Reading a nanobody interface on a DUF4325 protein

An aspartate sits in a helix of this target, with a short loop just before it and nonpolar side chains nearby. The target is a DUF4325 domain-containing protein from Clostridium gasigenes, possibly just one domain of it, and the binder is a nanobody of 120 residues.

Target sequence: MDIKVRNILGENISIEDAILLREIVRTNINTGVTIDFEGFEKISSVFLNCLLSDLINKFGREYIFKQVNVKNLSNYTDFSRVVLGTTFQ

Starting nanobody: QVQLQESGGGLVQAGGSLRLSCAASGRTLSNFFVAWFRQTPGKEREFVAAINWNGGLTLYADSVKGRLTISRGNAKNTVSLQMNVLKPDDTAVYYCAAKDAFARTSKIYWGQGTQVTVSS

Structure prediction before any mutation:
């Protein structure tokens, strides 16, 4: 599943939106999900934690890293380091 | 303020069809992302399908892909979910959720739900 966040949730996103997006991702995790943040200058670490933390707890970091692909995230280092337990440059 | 009301649920035999409708009052859905979710007792709510404000993007859960079709009825201010080849596993309360994609603040509106029961 390919999710372009701006085309789904609009320009102004909040923590409530992270929870909605999490439910979409959870339902489709077995076939894999690509989350595209094109058009957002920065995505807060709180938003990323709300999106991913419960999924990581349920499925494990390795599975989430495999099944969830993130594109056009300006703060990708925060995504990979804090949430997935890995470091990318 | 937006109020959402689902309709079109009921009892149907496996292999049958239903058409759910999410009707909005208070505001038009023309700027809204609209999604359908479903929930059975004792299980987590799961995503079913979604459509963006202009109908240019649709998303489907893998479990329903090819069987369900989401569409907009802007003249009636509705979003519909056509459900075909229904299975007992599709038995759930179906909720619509809507978000104004252009509002400055994020708010998600939920309907009251409509029961779908698929008998074998």
């Amino acid at each position: 599943m390919d999710i372009k966040v701006r085309n789904i949730l609009g320009e102004n996103i909040s923590i409530e939106d992270a929870i909605l997006l999490r439910e979409i991702v959870r339902t489709n995790i077995n076939t894999g999900v690509t989350i595209d943040f094109e058009g957002f200058e920065k995505i807060s670490s709180v938003f990323l934690n709300c999106l991913l933390s419960d999924l990581i707890n349920k499925f494990g970091r390795e599975y989430i890293f495999k099944q969830v692909n993130v594109k056009n995230l300006s703060n990708y280092t925060d995504f990979s380091r804090v949430v997935l337990g890995t470091t990318f440059q | 303020q937006v109020q959402l009301q689902e309709s079109g649920g009921g009892l149907v035999q496996a292999g049958g069809s239903l058409r759910l409708s999410c009707a909005a009052s208070g505001r038009t859905l023309s700027n809204f992302f609209v999604a359908w979710f479903r929930q059975t007792p004792g299980k987590e709510r799961e995503f079913v399908a979604a459509i963006n404000w202009n109908g240019g993007l649709t998303l489907y859960a893998d479990s329903v892909k090819g069987r369900l079709t989401i569409s907009r009825g802007n003249a009636k201010n509705t979003v519909s979910l056509q459900m075909n080849v229904l299975k007992p596993d599709d038995t759930a309360v179906y909720y619509c959720a809507a978000k104004d994609a252009f509002a400055r603040t994020s708010k998600i509106y939920w309907g009251q739900g409509t029961q779908v029961t698929v008998s074998s």

Residues are numbered consecutively along each chain, without an antibody numbering scheme. All structures here are computed, and every verdict on binding is a prediction drawn from them rather than a measurement.

That aspartate, Asp17, starts out in a salt bridge with the nanobody's Lys99 in CDR3, the third binding loop. Nanobody CDR1 and CDR2 gather around target Ile8, while framework residues Phe37 and Phe47 cover target Leu20, Glu23, Ile24 and Thr27. Each trial makes a mutation in the parent, meaning the best design so far, and is compared with it.

The first trial is Ala101His in CDR3, where the alanine only grazes target Leu9, Gly10 and Glu11. What does it do to predicted affinity? It raises it, and this variant becomes the parent. The histidine rests against target Asn7 and Gly10 and forms a backbone-to-backbone hydrogen bond with Glu11. Nanobody Asn52 and Phe102 also gain contacts, though Trp53 loses one. The larger side chain probably fills space that alanine leaves empty beside the glycine.

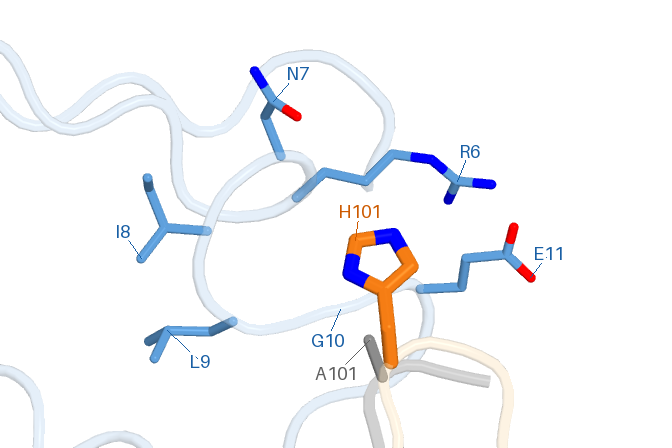
Ala101His beside target Asn7, Gly10 and Glu11, with the old side chain in gray, the new one in orange and the target's residues in blue. These views use one predicted model apiece and draw its polar contacts as dashes; the description keeps to bonds found in a majority of the models.

Arg104His changes a CDR3 residue that just brushes target Asn12. How does the modelled bound state respond? It is greatly destabilised, so the parent stays. Histidine brushes Asn12 too, but elsewhere nanobody Asn52 leaves target Ile8, Leu59 leaves target Met1, and His101 loses its backbone bond. The damage may be indirect, through the shape of the loop.

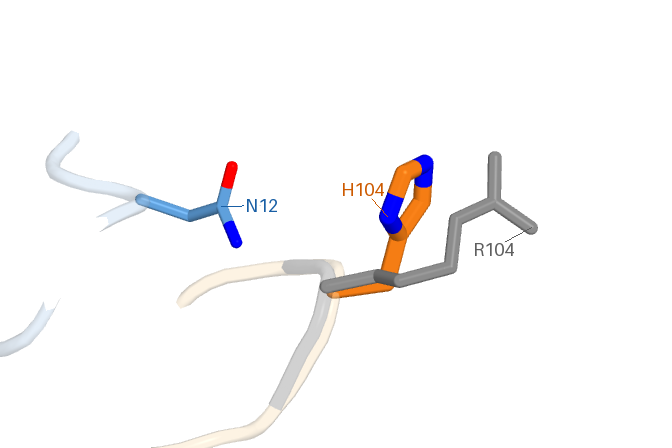
Arg104His near target Asn12.

Ile108, also in CDR3, lies against target Glu16 and Leu20. Would the nanobody be expected to bind better or worse after Ile108Met? Far worse, and the mutation is dropped. No reliable bound arrangement emerges, so there are no new contacts to read. One possibility is that compact, branched isoleucine fits this helix surface better than a flexible chain does.

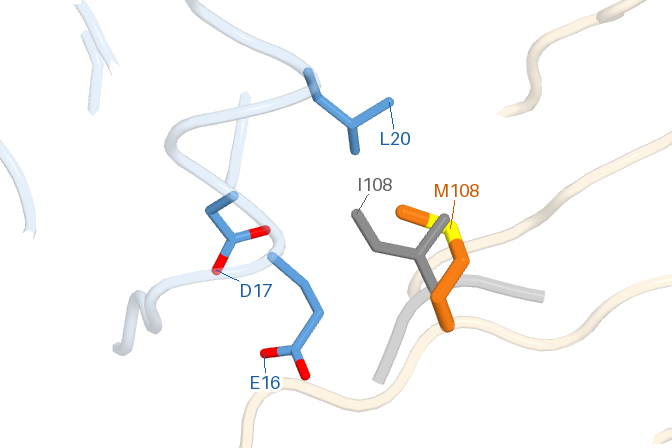
Ile108Met with target Glu16, Asp17 and Leu20.

In CDR1, the parent's Phe33 touches target Ile8, Leu9 and Leu20. Does Phe33Ile give better predicted affinity than the parent has? No, much poorer, and the model cannot place the variant with confidence. Isoleucine is nonpolar but shorter, and may not reach across this hydrophobic patch.

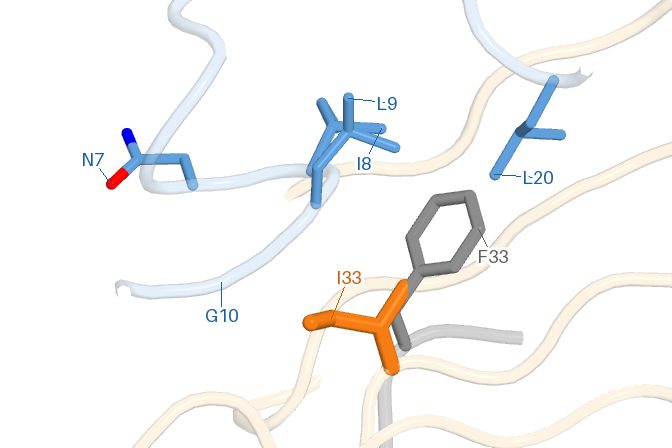
Phe33Ile with target Ile8, Leu9 and Leu20.

Leu59 in CDR2 sits against target Met1 and Ile8. How does Leu59Pro alter the modelled interaction? It sharply diminishes it. Proline keeps no lasting contact with the target, and although nanobody Ser106 gains a hydrogen bond to target Ser14, Phe47 and His101 lose their backbone bonds. Proline probably both removes useful nonpolar surface and distorts the local backbone.

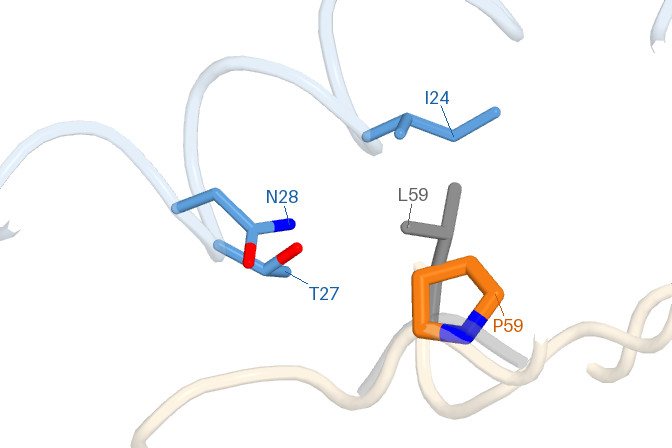
Leu59Pro near target Ile24, Thr27 and Asn28, with the old binder laid onto the new pose.

Asp100 in CDR3 has no persistent contact with the target. What, then, does Asp100Asn do to predicted affinity? It raises it, and the mutation joins Ala101His in the parent. Asparagine makes no lasting contact either, so contacts cannot explain the gain. Removing a negative charge may help when facing a site that carries Glu11, Glu16 and Asp17.

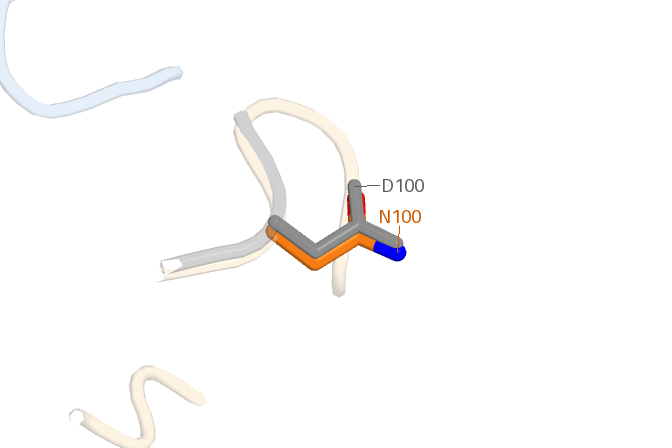
Asp100Asn, with no target residue close enough to be drawn.

In this new parent, Ile108 has a backbone hydrogen bond to target Glu16 as well as lying against Glu16 and Leu20. What is the impact of Ile108Met on the computed bound state now? It is again heavily destabilised, with no dependable placement on the target. The change at position 100 does not appear to make methionine acceptable here.

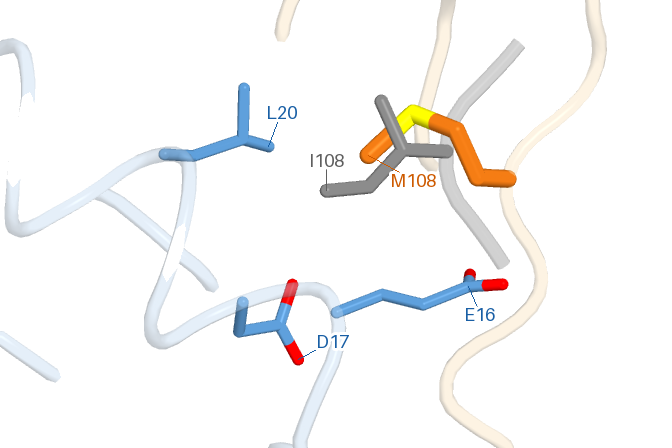
Ile108Met in the parent carrying Asn100, with target Glu16, Asp17 and Leu20.

Leu57 in CDR2 contacts target Asn7 and Ile8. Should binding be better or worse after Leu57Ile? Better, the model predicts, and the parent takes on this mutation too. Isoleucine touches only Ile8, and nanobody Asn52, Phe102 and Trp110 each give up an interaction. The contacts do not account for the improvement, though branching near the backbone may suit this position.

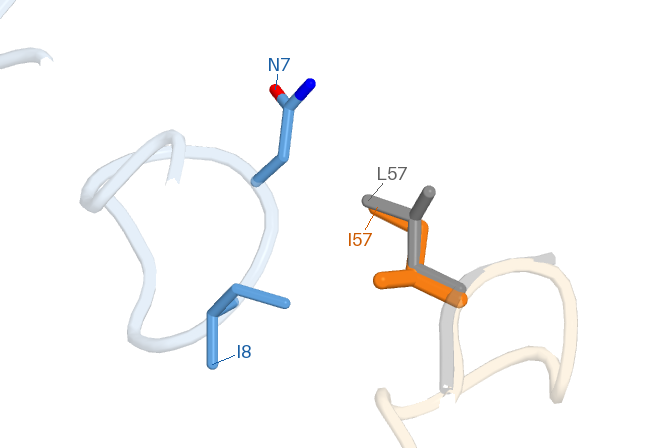
Leu57Ile beside target Asn7 and Ile8.

Phe33Gln returns to the ring that spans target Ile8, Leu9 and Leu20. Is the predicted affinity better than the parent's? No, it is poorer. Glutamine contacts target Asn7 and Ile8 but misses both leucines, and a salt bridge gained between nanobody Glu44 and target Lys58 does not rescue the variant. A polar amide is probably a poor partner for this greasy patch.

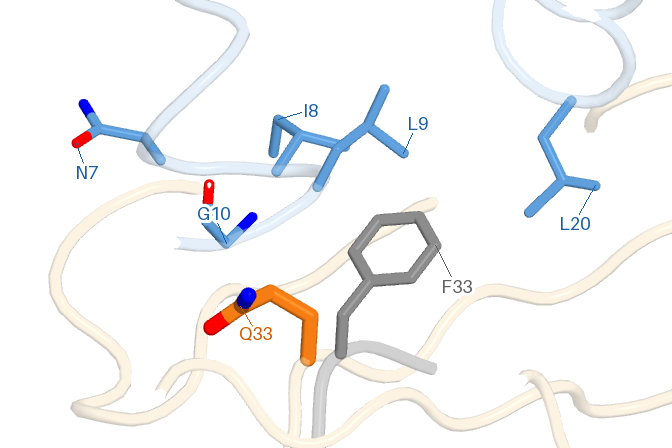
Phe33Gln with target Asn7, Ile8, Leu9 and Leu20.

Lys99 forms the salt bridge with target Asp17, lies along Leu9 and Asp17, and hydrogen bonds to the backbone of Leu9 and Asn12. How does Lys99Tyr change the computed interaction? It weakens it severely, leaving no trustworthy pose. Lysine's slender chain ends in a positive group that can serve a carboxylate and backbone oxygens together, which a bulky, neutral tyrosine is unlikely to manage.

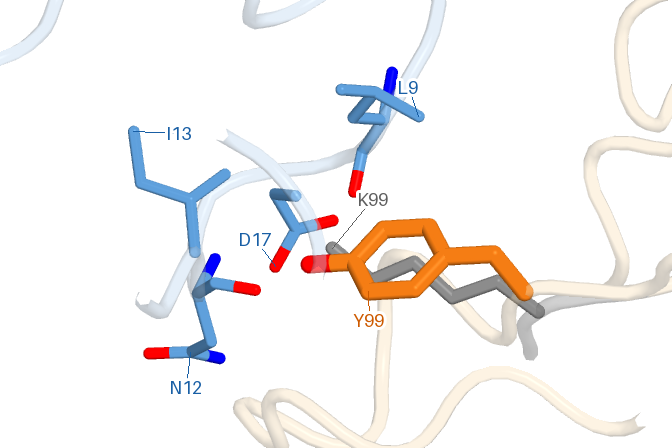
Lys99Tyr laid onto the earlier design's pose, with target Leu9, Asn12, Ile13 and Asp17.

The parent's Ile57 leans on target Ile8. What does Ile57Phe do to expected affinity? It reduces it. The ring still meets Ile8, while nanobody Asp62 trades its hydrogen bond to target Asn28 for one through its backbone. These small differences explain little, but extra bulk seems to bring no benefit here.

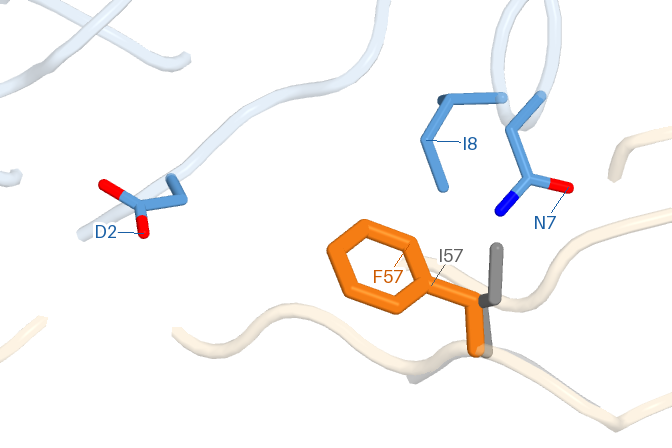
Ile57Phe with target Asp2, Asn7 and Ile8.

Ser106 in CDR3 touches target Ile13 and hydrogen bonds to Asp17. How would you expect Ser106Arg to affect the bound state? The model finds it strongly destabilised. Arginine settles against target Asn12 and Ser14 with no bond to Asp17, and nanobody Lys99 loses its packing on target Leu9. A positive charge might seem attractive near an aspartate, but this side chain is probably too long for the space.

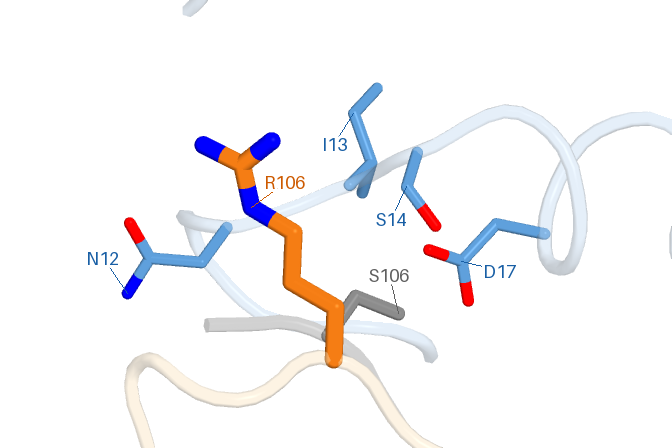
Ser106Arg with target Asn12, Ile13, Ser14 and Asp17.

Ile108Met comes up in the parent carrying Ile57, where Ile108 still packs against target Glu16 and Leu20 and bonds to Glu16 through its backbone. Is predicted binding better or worse? Worse, though less drastically than before. This time there is a pose to inspect, in which methionine merely skims Leu20 and no longer holds Glu16. That supports the idea that isoleucine's shape matters.

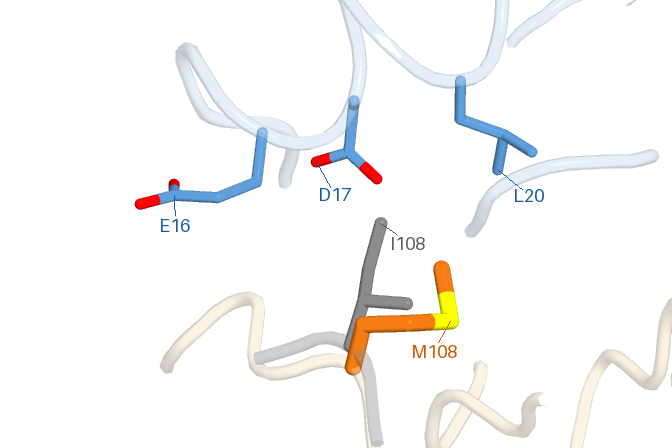
Ile108Met in the parent carrying Ile57, with target Glu16, Asp17 and Leu20.

Arg104Leu replaces the arginine that lightly touches target Asn12. Does it improve on the parent's predicted affinity? No, the two are about equal, and the parent is kept. Leucine touches Asn12 just as lightly. The positive charge thus appears dispensable, and the earlier loss with histidine more likely reflects something particular to that residue.

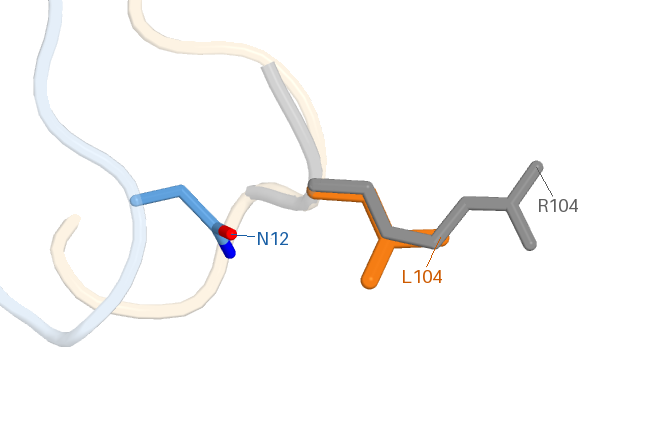
Arg104Leu near target Asn12.

Ser106Tyr puts a ring in place of the serine that meets target Ile13 and Asp17. How is the modelled interaction altered? It is diminished. Tyrosine spreads over target Asn12, Ile13 and Ser14, but the bond to Asp17 goes, as does the packing of nanobody Lys99 on target Leu9. Arginine causes the same losses, suggesting that large residues here crowd the arrangement around Asp17.

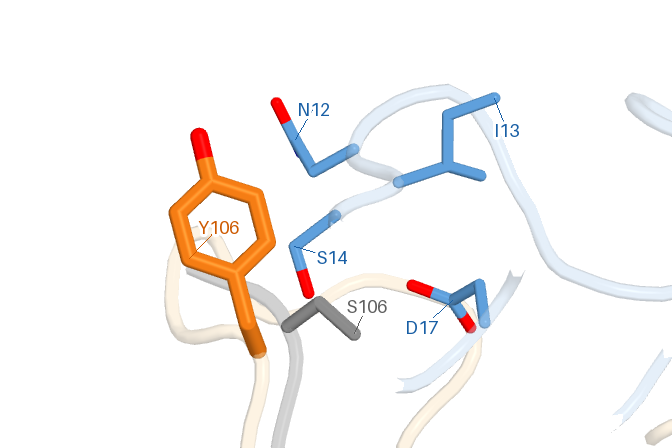
Ser106Tyr with target Asn12, Ile13, Ser14 and Asp17.

Ile108Tyr offers a different substitute for the isoleucine on target Glu16 and Leu20. What happens to predicted affinity? It falls. Tyrosine lies against target Glu16 and Asp17 and hydrogen bonds to Asp17, but the nanobody shifts, and its Phe37 comes away from target Leu20 and Glu23. The new bond probably does not repay the disturbed packing.

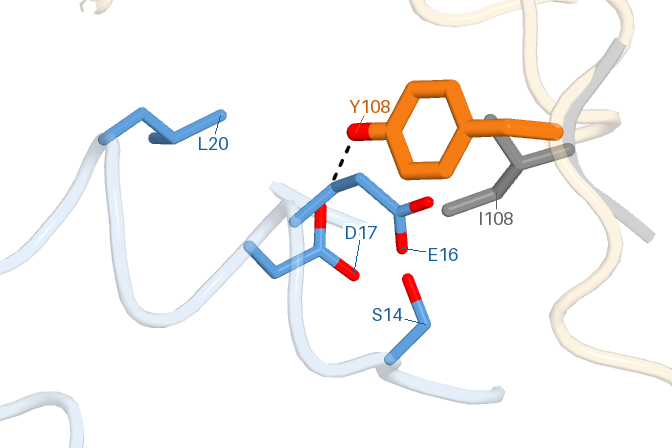
Ile108Tyr with target Glu16, Asp17 and Leu20, the old binder laid onto the new pose.

Phe33Met swaps the ring on target Ile8, Leu9 and Leu20 for a flexible chain. What is its impact on the computed bound state? Stability is essentially unaltered, and the parent remains. Methionine reaches the same residues, though only faintly, while nanobody Phe102 gains contact with target Glu11 and Ile57 loses target Ile8. Set beside isoleucine and glutamine, this suggests that length and nonpolar character together matter more than an aromatic ring.

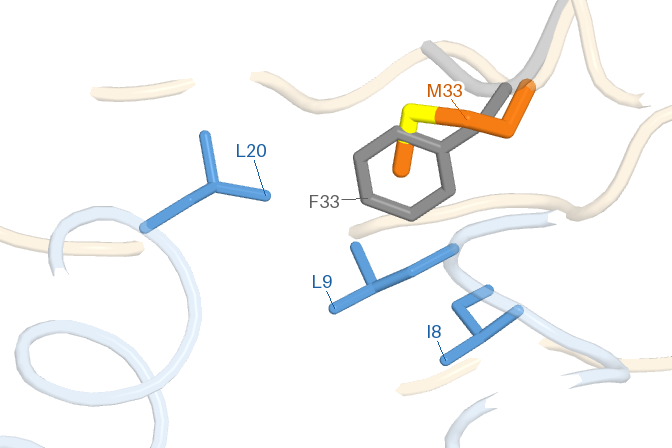
Phe33Met with target Ile8, Leu9 and Leu20.

The best design overall carries Leu57Ile + Asp100Asn + Ala101His. It is predicted to bind far better than the starting nanobody, and its interface is modelled with confidence.

Final nanobody: QVQLQESGGGLVQAGGSLRLSCAASGRTLSNFFVAWFRQTPGKEREFVAAINWNGGITLYADSVKGRLTISRGNAKNTVSLQMNVLKPDDTAVYYCAAKNHFARTSKIYWGQGTQVTVSS

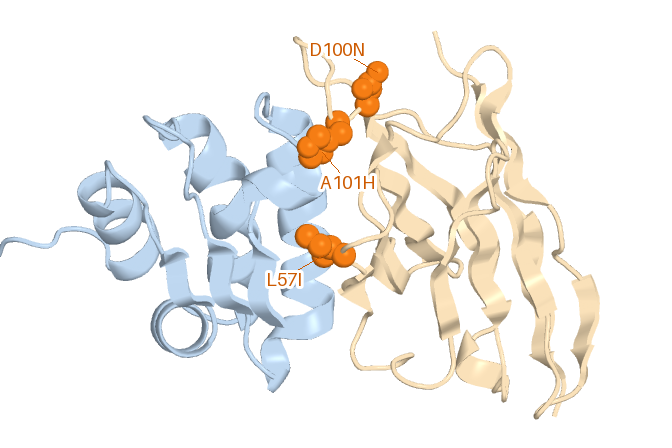
The whole final complex, with the target in pale blue, the binder in pale orange and the side chains that differ from the start as orange spheres.

Against this target, the predictions favor lysine at nanobody position 99 and a small serine at 106, both engaging target Asp17. They favor histidine over alanine at 101, against target Asn7 and Gly10, and neutral asparagine over aspartate at 100. Position 104 accepts arginine or leucine.

For the nonpolar surface formed by target Met1, Ile8, Leu9 and Leu20, they favor phenylalanine or methionine at nanobody position 33, isoleucine at 57 and 108, and leucine at 59. Framework Phe37 and Phe47 cover the target's helical face, and Asp62 bonds to target Asn28 and Thr31, though no trial tests these positions.

The predictions argue against large side chains at nanobody position 106, tyrosine at 99, proline at 59, histidine at 104, phenylalanine at 57, isoleucine or glutamine at 33, and methionine or tyrosine at 108. Above all, they favor side chains that fit while preserving their neighbours' contacts over ones that simply touch more of the target.